Side-chain edits to a minibinder for a PaaI family thioesterase

The target is a PaaI family thioesterase from Bacillaceae.

Target sequence: MINERNYNLHSAFFNHLGIKREPNDNKNVIISLNTKEEHCNESGVLSNGIYYTLLDIALGTSITEMKNCFTITINMHVQVYENRYVEQLTCKGRSINITGNIGSGVGNIFDENGNHCASGSATFKIIPAGGERKY

Starting binder sequence: HFFDDFDAFDDYFRKLFLILFLADELLEEAKRKGEKKVKVTLRAGDIDFSFTIDVDNGSVTMNFPDGPEVEFDR

Predicted structure:
Amino acid sequence: MINERNYNLHSAFFNHLGIKREPNDNKNVIISLNTKEEHCNESGVLSNGIYYTLLDIALGTSITEMKNCFTITINMHVQVYENRYVEQLTCKGRSINITGNIGSGVGNIFDENGNHCASGSATFKIIPAGGERKY
Amino acid sequence: HFFDDFDAFDDYFRKLFLILFLADELLEEAKRKGEKKVKVTLRAGDIDFSFTIDVDNGSVTMNFPDGPEVEFDR
């Protein structure tokens, strides 16, 4: 199903992804990325996978920062507005709701000039961490 | 078993990121074919997921199966 070339491309991209955590504002987890040519698809624009990945990370972190937990993505909706190469992306994400073992969040991505590049929302299954372990 | 859950969790992250980039490849192929909207349902091992791609709006909706079964001591 997933072949080695596609996996290696994503893994190499992930390994070279230079995501930096920025200080939170009052409402958002903030991460940034300085883009590189290897982040581009064969059309010469940024791979949309970058936007999806940034949102997944920022929104998931917005939940794990509030609880000692792990998150598993249930669904995600992403709207991408920019279809060109940009030099820097800043993703801001925040949790909307945490009820039981379900969390949700929304986020937005901006370029270096403050232009709105993408937006998204996601719902996560919350798995508590830090319980006692038996092996 | 917590050990099994941790291994499945690592494997889940690998698969999740590959799936996110698959969505991009599907979008790019839809553009090349001149398609406006695409719905795809795929199975990768035990994981079912689906994409709804709207090329005109530049949007993707992704749905993943329930995560791995996980049991934690509390």
């Amino acid at each position: 199903m997933i072949n080695e070339r596609n996996y290696n491309l994503h893994s190499a991209f992930f390994n070279h992804l230079g995501i930096k955590r920025e200080p939170n504002d009052n409402k958002n987890v903030i991460i940034s990325l300085n883009t590189k040519e290897e982040h581009c698809n064969e059309s010469g624009v940024l791979s949309n996978g970058i936007y999806y990945t940034l949102l997944d990370i920022a929104l998931g972190t917005s939940i794990t920062e509030m609880k000692n937990c792990f998150t598993i993505t249930i669904n995600m909706h992403v709207q991408v507005y920019e279809n060109r190469y940009v030099e820097q992306l800043t993703c801001k994400g925040r949790s909307i709701n945490i009820t039981g073992n379900i969390g949700s969040g929304v986020g937005n991505i901006f370029d270096e000039n403050g232009n709105h590049c993408a937006s998204g929302s996601a719902t996560f299954k919350i798995i508590p961490a830090g319980g006692e372990r038996k092996y | 078993h917590f050990f099994d859950d941790f291994d499945a969790f690592d494997d889940y992250f690998r698969k999740l990121f590959l799936i996110l980039f698959l969505a991009d490849e599907l979008l790019e192929e839809a553009k090349r074919k001149g398609e406006k909207k695409v719905k795809v349902t795929l199975r990768a091992g035990d994981i079912d997921f689906s994409f709804t791609i709207d090329v005109d709006n530049g949007s993707v909706t992704m749905n993943f199966p329930d995560g791995p079964e996980v049991e934690f001591d509390r």

All structures and outcomes here are computed predictions, untested by experiment.

1. Once Y12K and R32Y are made, the binder is predicted to grip the target more loosely than the parent sequence, the best design so far. Binder Tyr12, in the helix, rests on target Ile72 and hydrogen-bonds to the backbone of target Thr73. Lysine keeps the first contact but loses the bond, and the pose shifts. Position 32 has no steady contact either way, so the lost bond is a plausible, unproven cause.

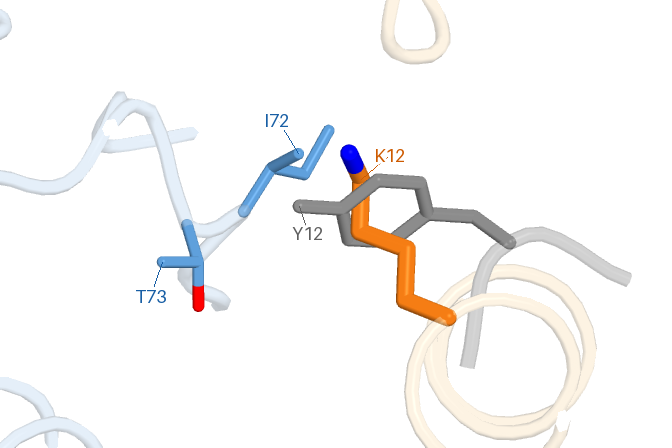
Y12K near target Ile72 and Thr73, with the old side chain gray, the new one orange and target residues blue. In every panel, a dashed line is a polar contact in that particular model; the text counts only contacts that most of the models share.

2. The complex with the D24E and G58S design is modelled to hold about as tightly as that of the parent sequence, which stays. Glu24 preserves the aspartate's hydrogen bonds to target Ser47 and Asn48 and adds one to the Gly49 backbone. Binder Ser58 keeps the backbone pairing with target Val80 and also leans against it. Extra contacts need not add up to a gain.

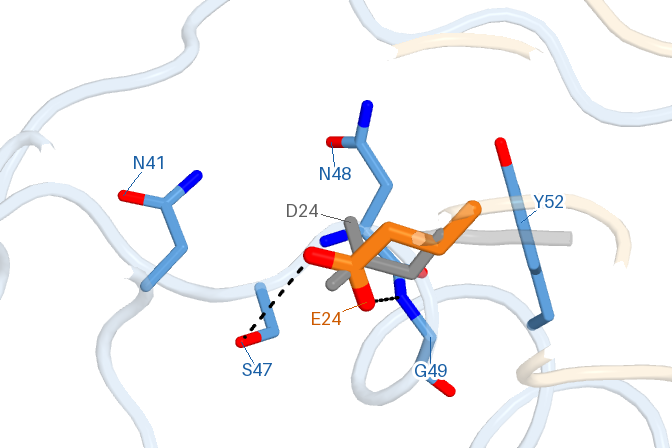
D24E beside target Ser47, Asn48 and Gly49.

3. R43K and V60K, compared with the parent sequence, produce looser predicted binding and are dropped. Binder position 43 has no steady contact. Val60, in the binder's third strand, lies against target Tyr52. Lysine adds a hydrogen bond to that tyrosine, but the binder shifts and its Asp24 loses its bonds to target Ser47 and Asn48. A long, charged side chain may fit poorly where compact valine sat.

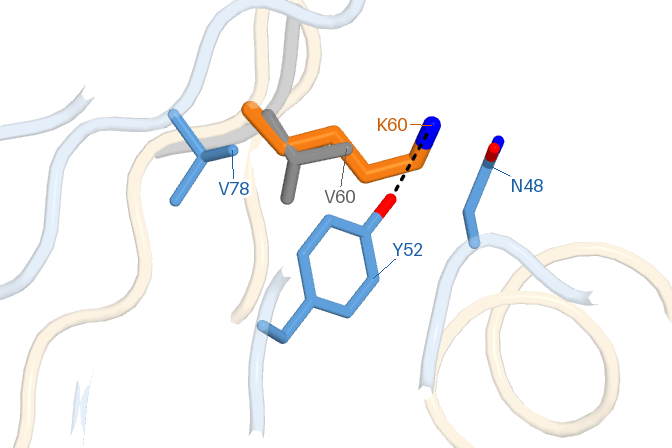
V60K with target Asn48, Tyr52 and Val78.

4. With Y12R and E25D, affinity is estimated to be close to that of the parent sequence, which is retained. Arg12 gives up the bond to target Thr73 and only grazes target Phe70, Thr71 and Ile72 as the pose moves. Binder position 25 makes no lasting contact. Losing the Thr73 bond therefore seems tolerable, which weakens the explanation offered for design 1.

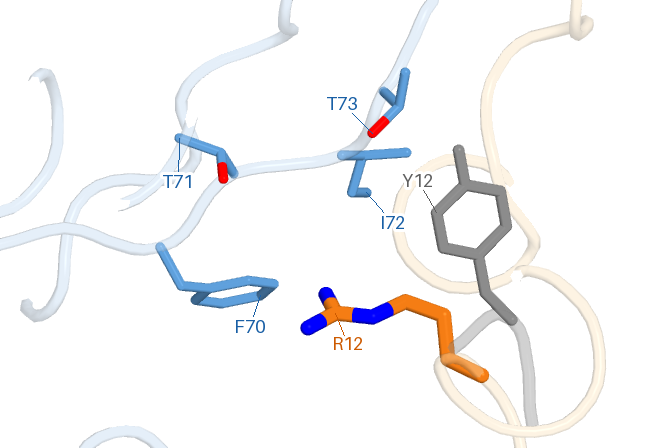
Y12R alongside target Phe70, Thr71, Ile72 and Thr73.

5. Once F17W and D24T are made, the binder is expected to grip about as tightly as the parent sequence, and neither edit is kept. Trp17 stays against target Thr53 but leaves target Phe14. Thr24 trades hydrogen bonds to target Ser47 and Asn48 for one to the Gly49 backbone, suggesting that a neutral polar group can serve here.

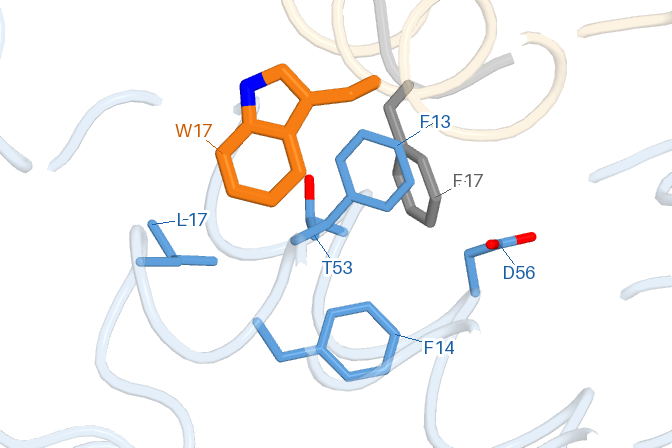
F17W among target Phe13, Phe14, Leu17 and Thr53.

6. The complex with the F3I and D24I design is predicted to be far weaker than that of the parent sequence, so both edits are discarded. The binder cannot be placed reliably, leaving no new contacts to interpret. Its Phe3 had no steady partner, whereas Asp24 bonded to target Ser47 and Asn48. Isoleucine's side chain cannot form hydrogen bonds, making position 24 the likelier cause.

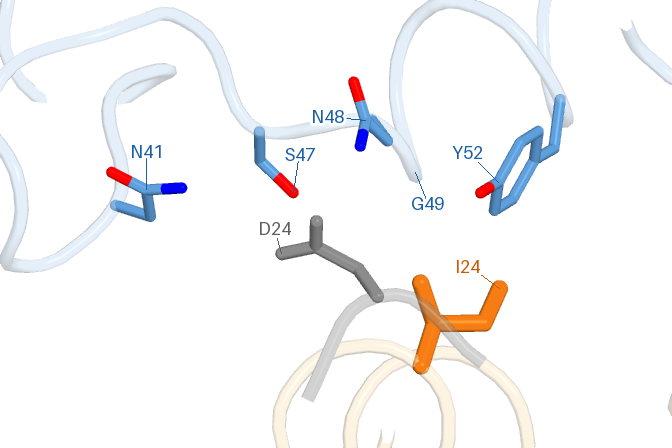
D24I, laid onto the earlier design's pose, near target Ser47, Asn48 and Gly49.

7. L20F, compared with the parent sequence, produces much tighter predicted binding. Leu20, in the binder's helix, touches target Tyr52 and Met76. Phenylalanine keeps both and extends to target Thr53 and Asp56, while binder Asp24 gains a hydrogen bond to target Asn41. The broad ring probably fills space that leucine left open. This design becomes the parent sequence.

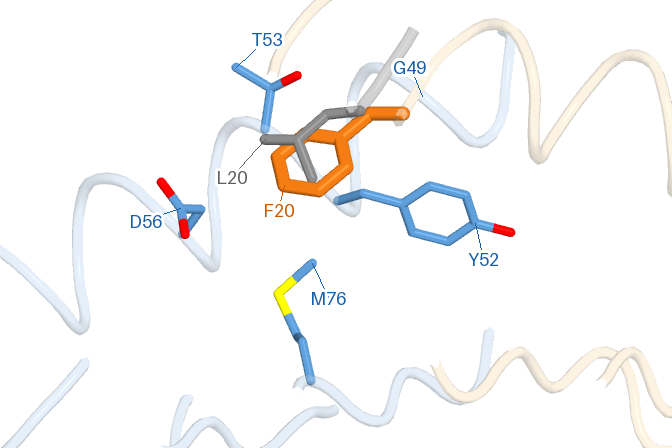
L20F among target Tyr52, Thr53, Asp56 and Met76.

8. With M62F and F72M, affinity is estimated to be higher than that of the parent sequence, and both edits carry forward. Like methionine, Phe62 in the third strand sits against target Tyr52 and Met76, though a backbone bond to target Asn75 disappears. Binder Met72 leaves target Phe70 and Ile127 and just brushes Pro128. A rigid ring at 62 may fit more snugly, but neither edit can be credited alone.

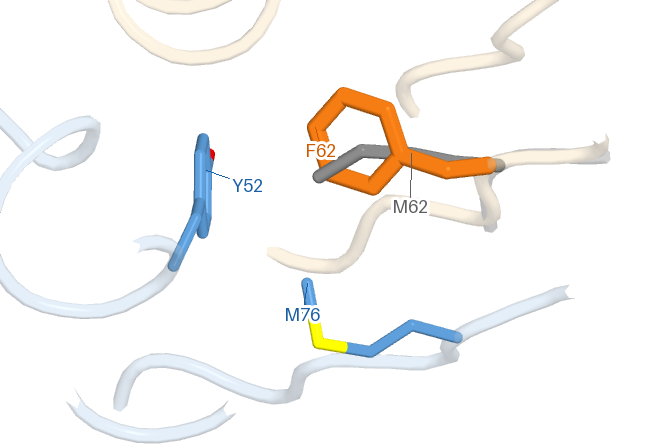
M62F next to target Tyr52 and Met76.

9. Once F62L is made, the binder is predicted to grip far more loosely than the parent sequence. Leu62 keeps the backbone pairing with target Met76 and regains the bond to Asn75, yet it no longer nestles against target Tyr52 and Met76, and the pose changes. Backbone bonds apparently cannot replace a side chain that reaches this hydrophobic patch. Phe62 stays.

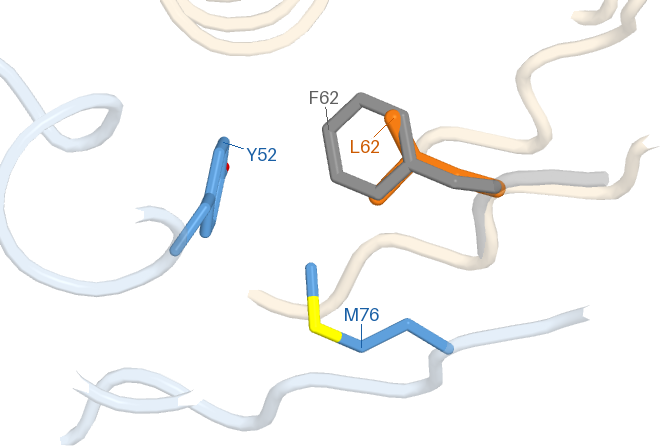
F62L next to target Tyr52 and Met76.

10. The complex with the F2H and F9Y design is modelled to hold more tightly than that of the parent sequence, and both edits are adopted. Binder Phe9 touches target Phe70. Tyrosine retains that contact, meets target Tyr7 and hydrogen-bonds to both the backbone and side chain of target Thr71. Binder Phe3 and Phe6 also settle against target Phe70. Since position 2 has no steady partner, the new hydroxyl is a likely contributor, although it is not tested alone.

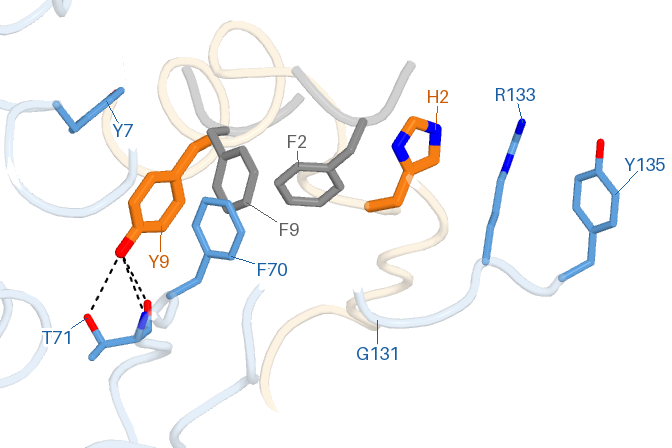
F9Y and F2H, with target residues including Tyr7, Phe70 and Thr71.

11. L16K and E28Q produce predicted binding equivalent to that of the parent sequence, which stands. Binder Leu16 only skims target Asp56 and Thr73, whereas lysine forms a salt bridge with the first and a hydrogen bond with the second. Gln28 loses the glutamate's bond to target Ser43. These changes may cancel, or the salt bridge may merely repay the cost of stripping water from its charges.

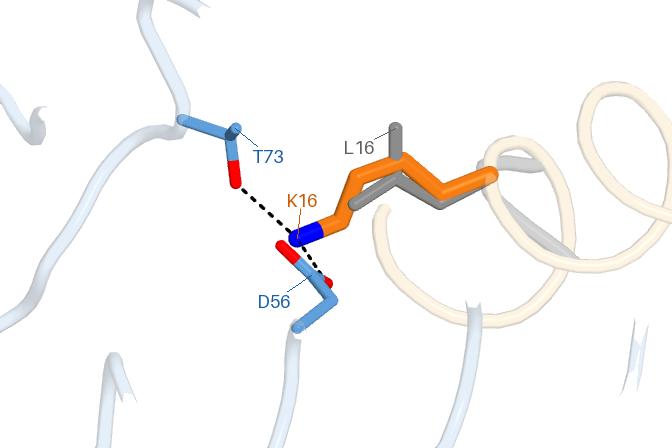
L16K with target Asp56 and Thr73.

12. With H1Q and V55T, affinity is estimated to be lower than that of the parent sequence, so the pair is dropped. Gln1 gains a contact with target Ile72, while binder loop position 55 has no steady partner before or after. Binder Val60 loses a backbone bond to target His77, hinting at a disturbed strand, but the edited residues' own contacts do not explain the decline.

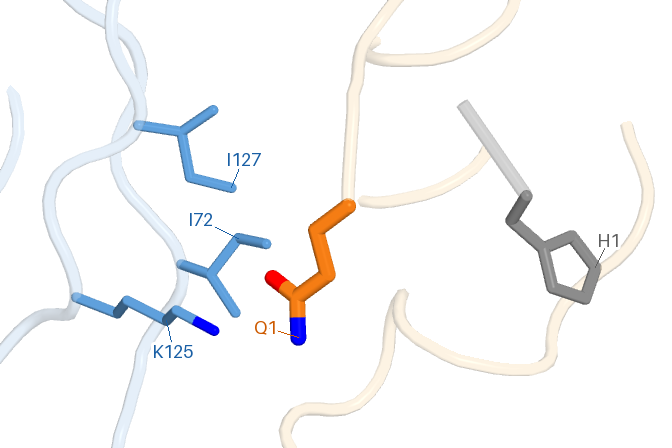
H1Q near target Ile72, Lys125 and Ile127, with the old binder laid onto the new pose.

13. Once R32Y and D73N are made, the binder is expected to grip far more loosely than the parent sequence, and both are rejected. Asn73 loses the aspartate's faint contacts with target Gly131 and Glu132, and position 32 again has no steady contact. Elsewhere, binder Phe20 parts from target Gly49, and binder Glu28 from target Ser43. These changes hardly explain so large a drop. R32Y also appears in design 1, but neither design isolates it.

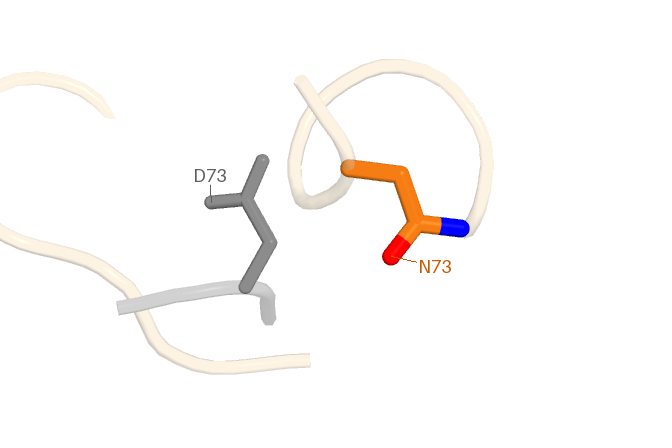
D73N, with the old binder laid onto the new pose and no target residue close enough to draw.

14. The complex with the S59P and M72I design is predicted to be much weaker than that of the parent sequence, which remains. Pro59 touches target His77 where serine touched Gln79, and neighbouring binder Gly58 loses its backbone pairing with target Val80. Ile72 gives up the contact that Met72 now makes with target Phe70. Proline restricts the backbone and plausibly distorts the strand, though either edit could contribute.

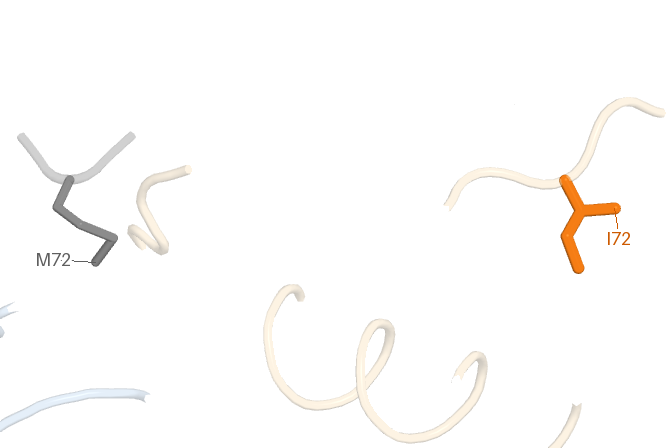
M72I, with the old binder laid onto the new pose and no target residue within drawing range.

15. H1Q alone, compared with the parent sequence, produces equivalent predicted binding and is not adopted. Neither histidine nor glutamine holds a steady contact here, so the touch on target Ile72 in design 12 does not recur. That design's decline probably came from V55T or from the combination.

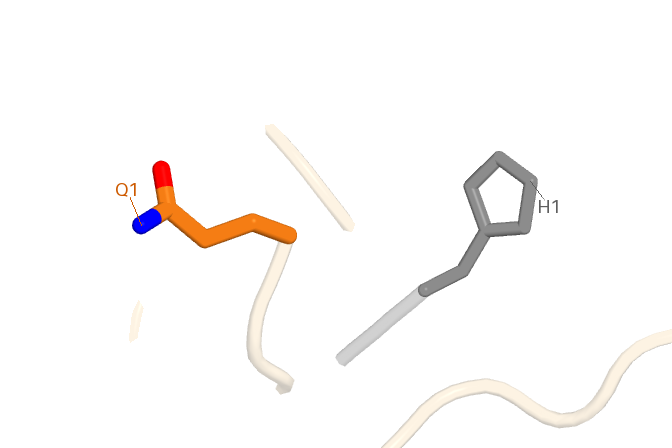
H1Q, with the old binder laid onto the new pose and no target residue near enough to show.

16. The F6P design's affinity is estimated to be close to that of the parent sequence, which is kept. Binder Phe6 lies against target Ile2, Asn3, Glu4, Tyr7 and Phe70. Proline loses all of these, and binder Tyr9 loses its bond to the target Thr71 side chain. This patch may contribute less than its size suggests, and proline is often tolerated near the start of a helix.

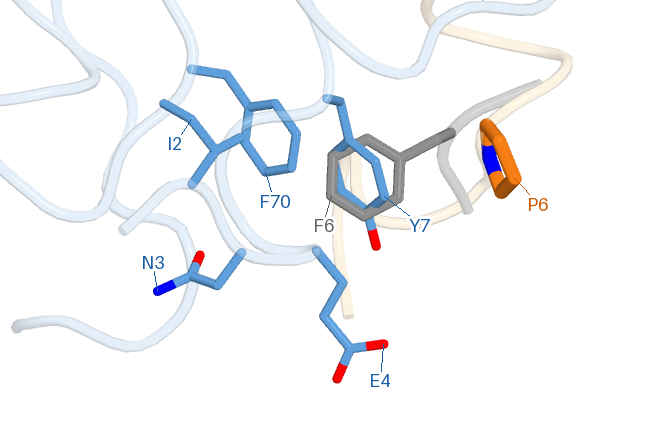
F6P with target Ile2, Asn3, Glu4, Tyr7 and Phe70.

17. Once L16R and E69Y are made, the binder is predicted to grip more loosely than the parent sequence, so neither is kept. Arg16 forms a salt bridge with target Asp56, and Tyr69 makes a new, glancing contact with target Ile72. Meanwhile, binder Phe3, Asp10 and Phe20 each lose an interaction. Accommodating the larger residues may cost more than they return. As in design 11, a bridge to Asp56 comes without a net gain.

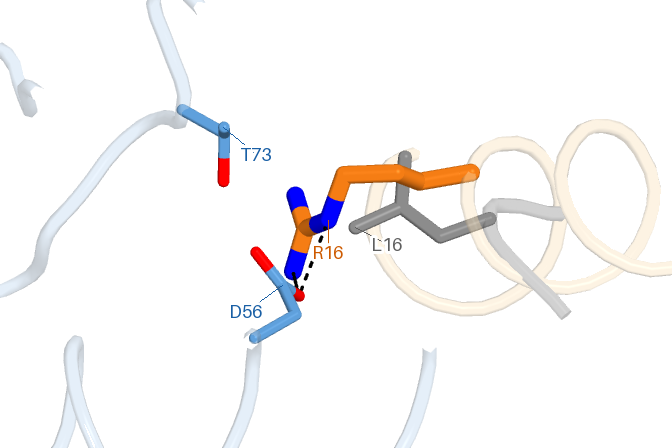
L16R with target Asp56 and Thr73.

18. The complex with the F20N design is modelled to hold far less tightly than that of the parent sequence. Binder Phe20 spans target Gly49, Tyr52, Thr53, Asp56 and Met76, of which asparagine keeps only Tyr52. The binder shifts, and its Phe3 and Tyr9 lose contacts too. A small polar side chain seems unable to replace the ring as an anchor, so Phe20 stays.

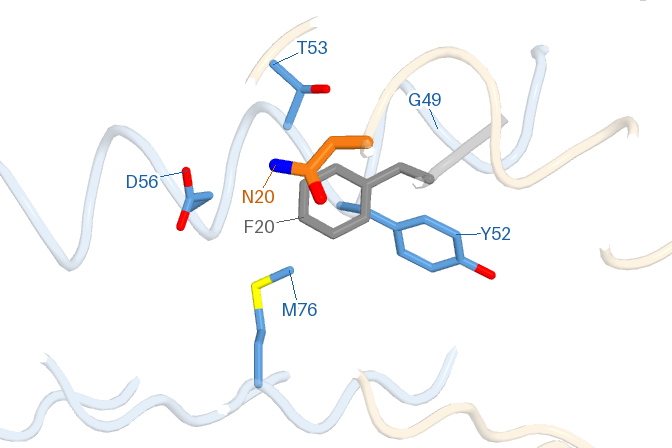
F20N among target Gly49, Tyr52, Thr53, Asp56 and Met76.

19. F13M produces predicted binding equivalent to that of the parent sequence and is not carried forward. Binder Met13 still meets target Phe13 and Phe14 but loses the ring's contacts with target Tyr7 and Ile57. Flexible, hydrophobic methionine may cover enough of this surface. Binder Tyr9 also loses its bonds to target Thr71, a caution against attributing design 10's gain to those bonds alone.

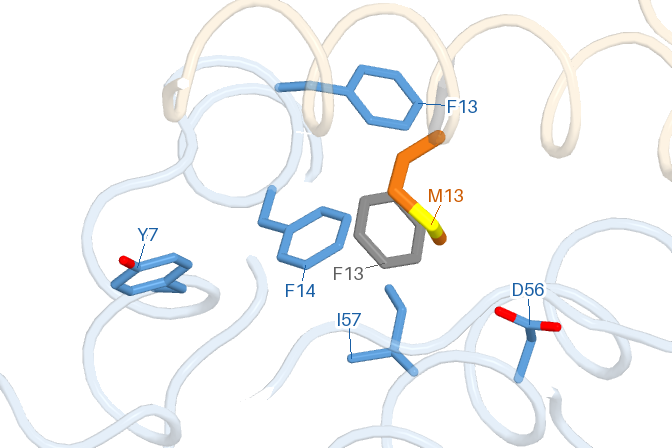
F13M among target Tyr7, Phe13, Phe14 and Ile57.

The best overall is design 10, which carries F2H, F9Y, L20F, M62F and F72M. It is predicted to bind far more tightly than the starting binder, and its interface is modelled with confidence.

Final binder sequence: HHFDDFDAYDDYFRKLFLIFFLADELLEEAKRKGEKKVKVTLRAGDIDFSFTIDVDNGSVTFNFPDGPEVEMDR

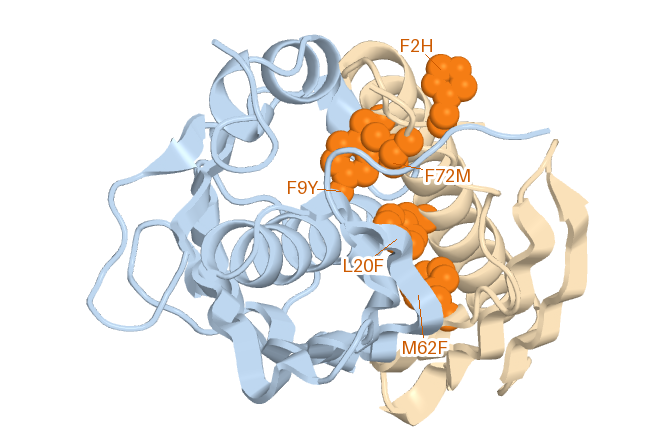
The whole final complex, with the target pale blue, the binder pale orange and side chains that differ from the start as orange spheres.

For this target, the predictions chiefly favor phenylalanine at binder positions 20 and 62, both against target Tyr52 and Met76. Around these rings, they favor a regular binder strand from 58 to 62, paired with target Met76, Val78 and Val80, with compact valine at 60. Binder position 24 appears to need a hydrogen-bonding side chain facing target Ser47 to Gly49, whether aspartate, glutamate or threonine. Tyrosine at binder position 9, beside target Phe70 and Thr71, is favored in combination with binder His2, while positions 1, 6 and 13 allow some latitude.

The predictions argue most clearly against asparagine at binder position 20 and leucine at 62. Less certainly, because the edits came in pairs, they disfavor isoleucine at 24, proline at 59, lysine at 60, tyrosine at 32 and threonine at 55. They show no benefit from designs that add a salt bridge to target Asp56, and favor keeping the aromatic contacts and strand pairing intact.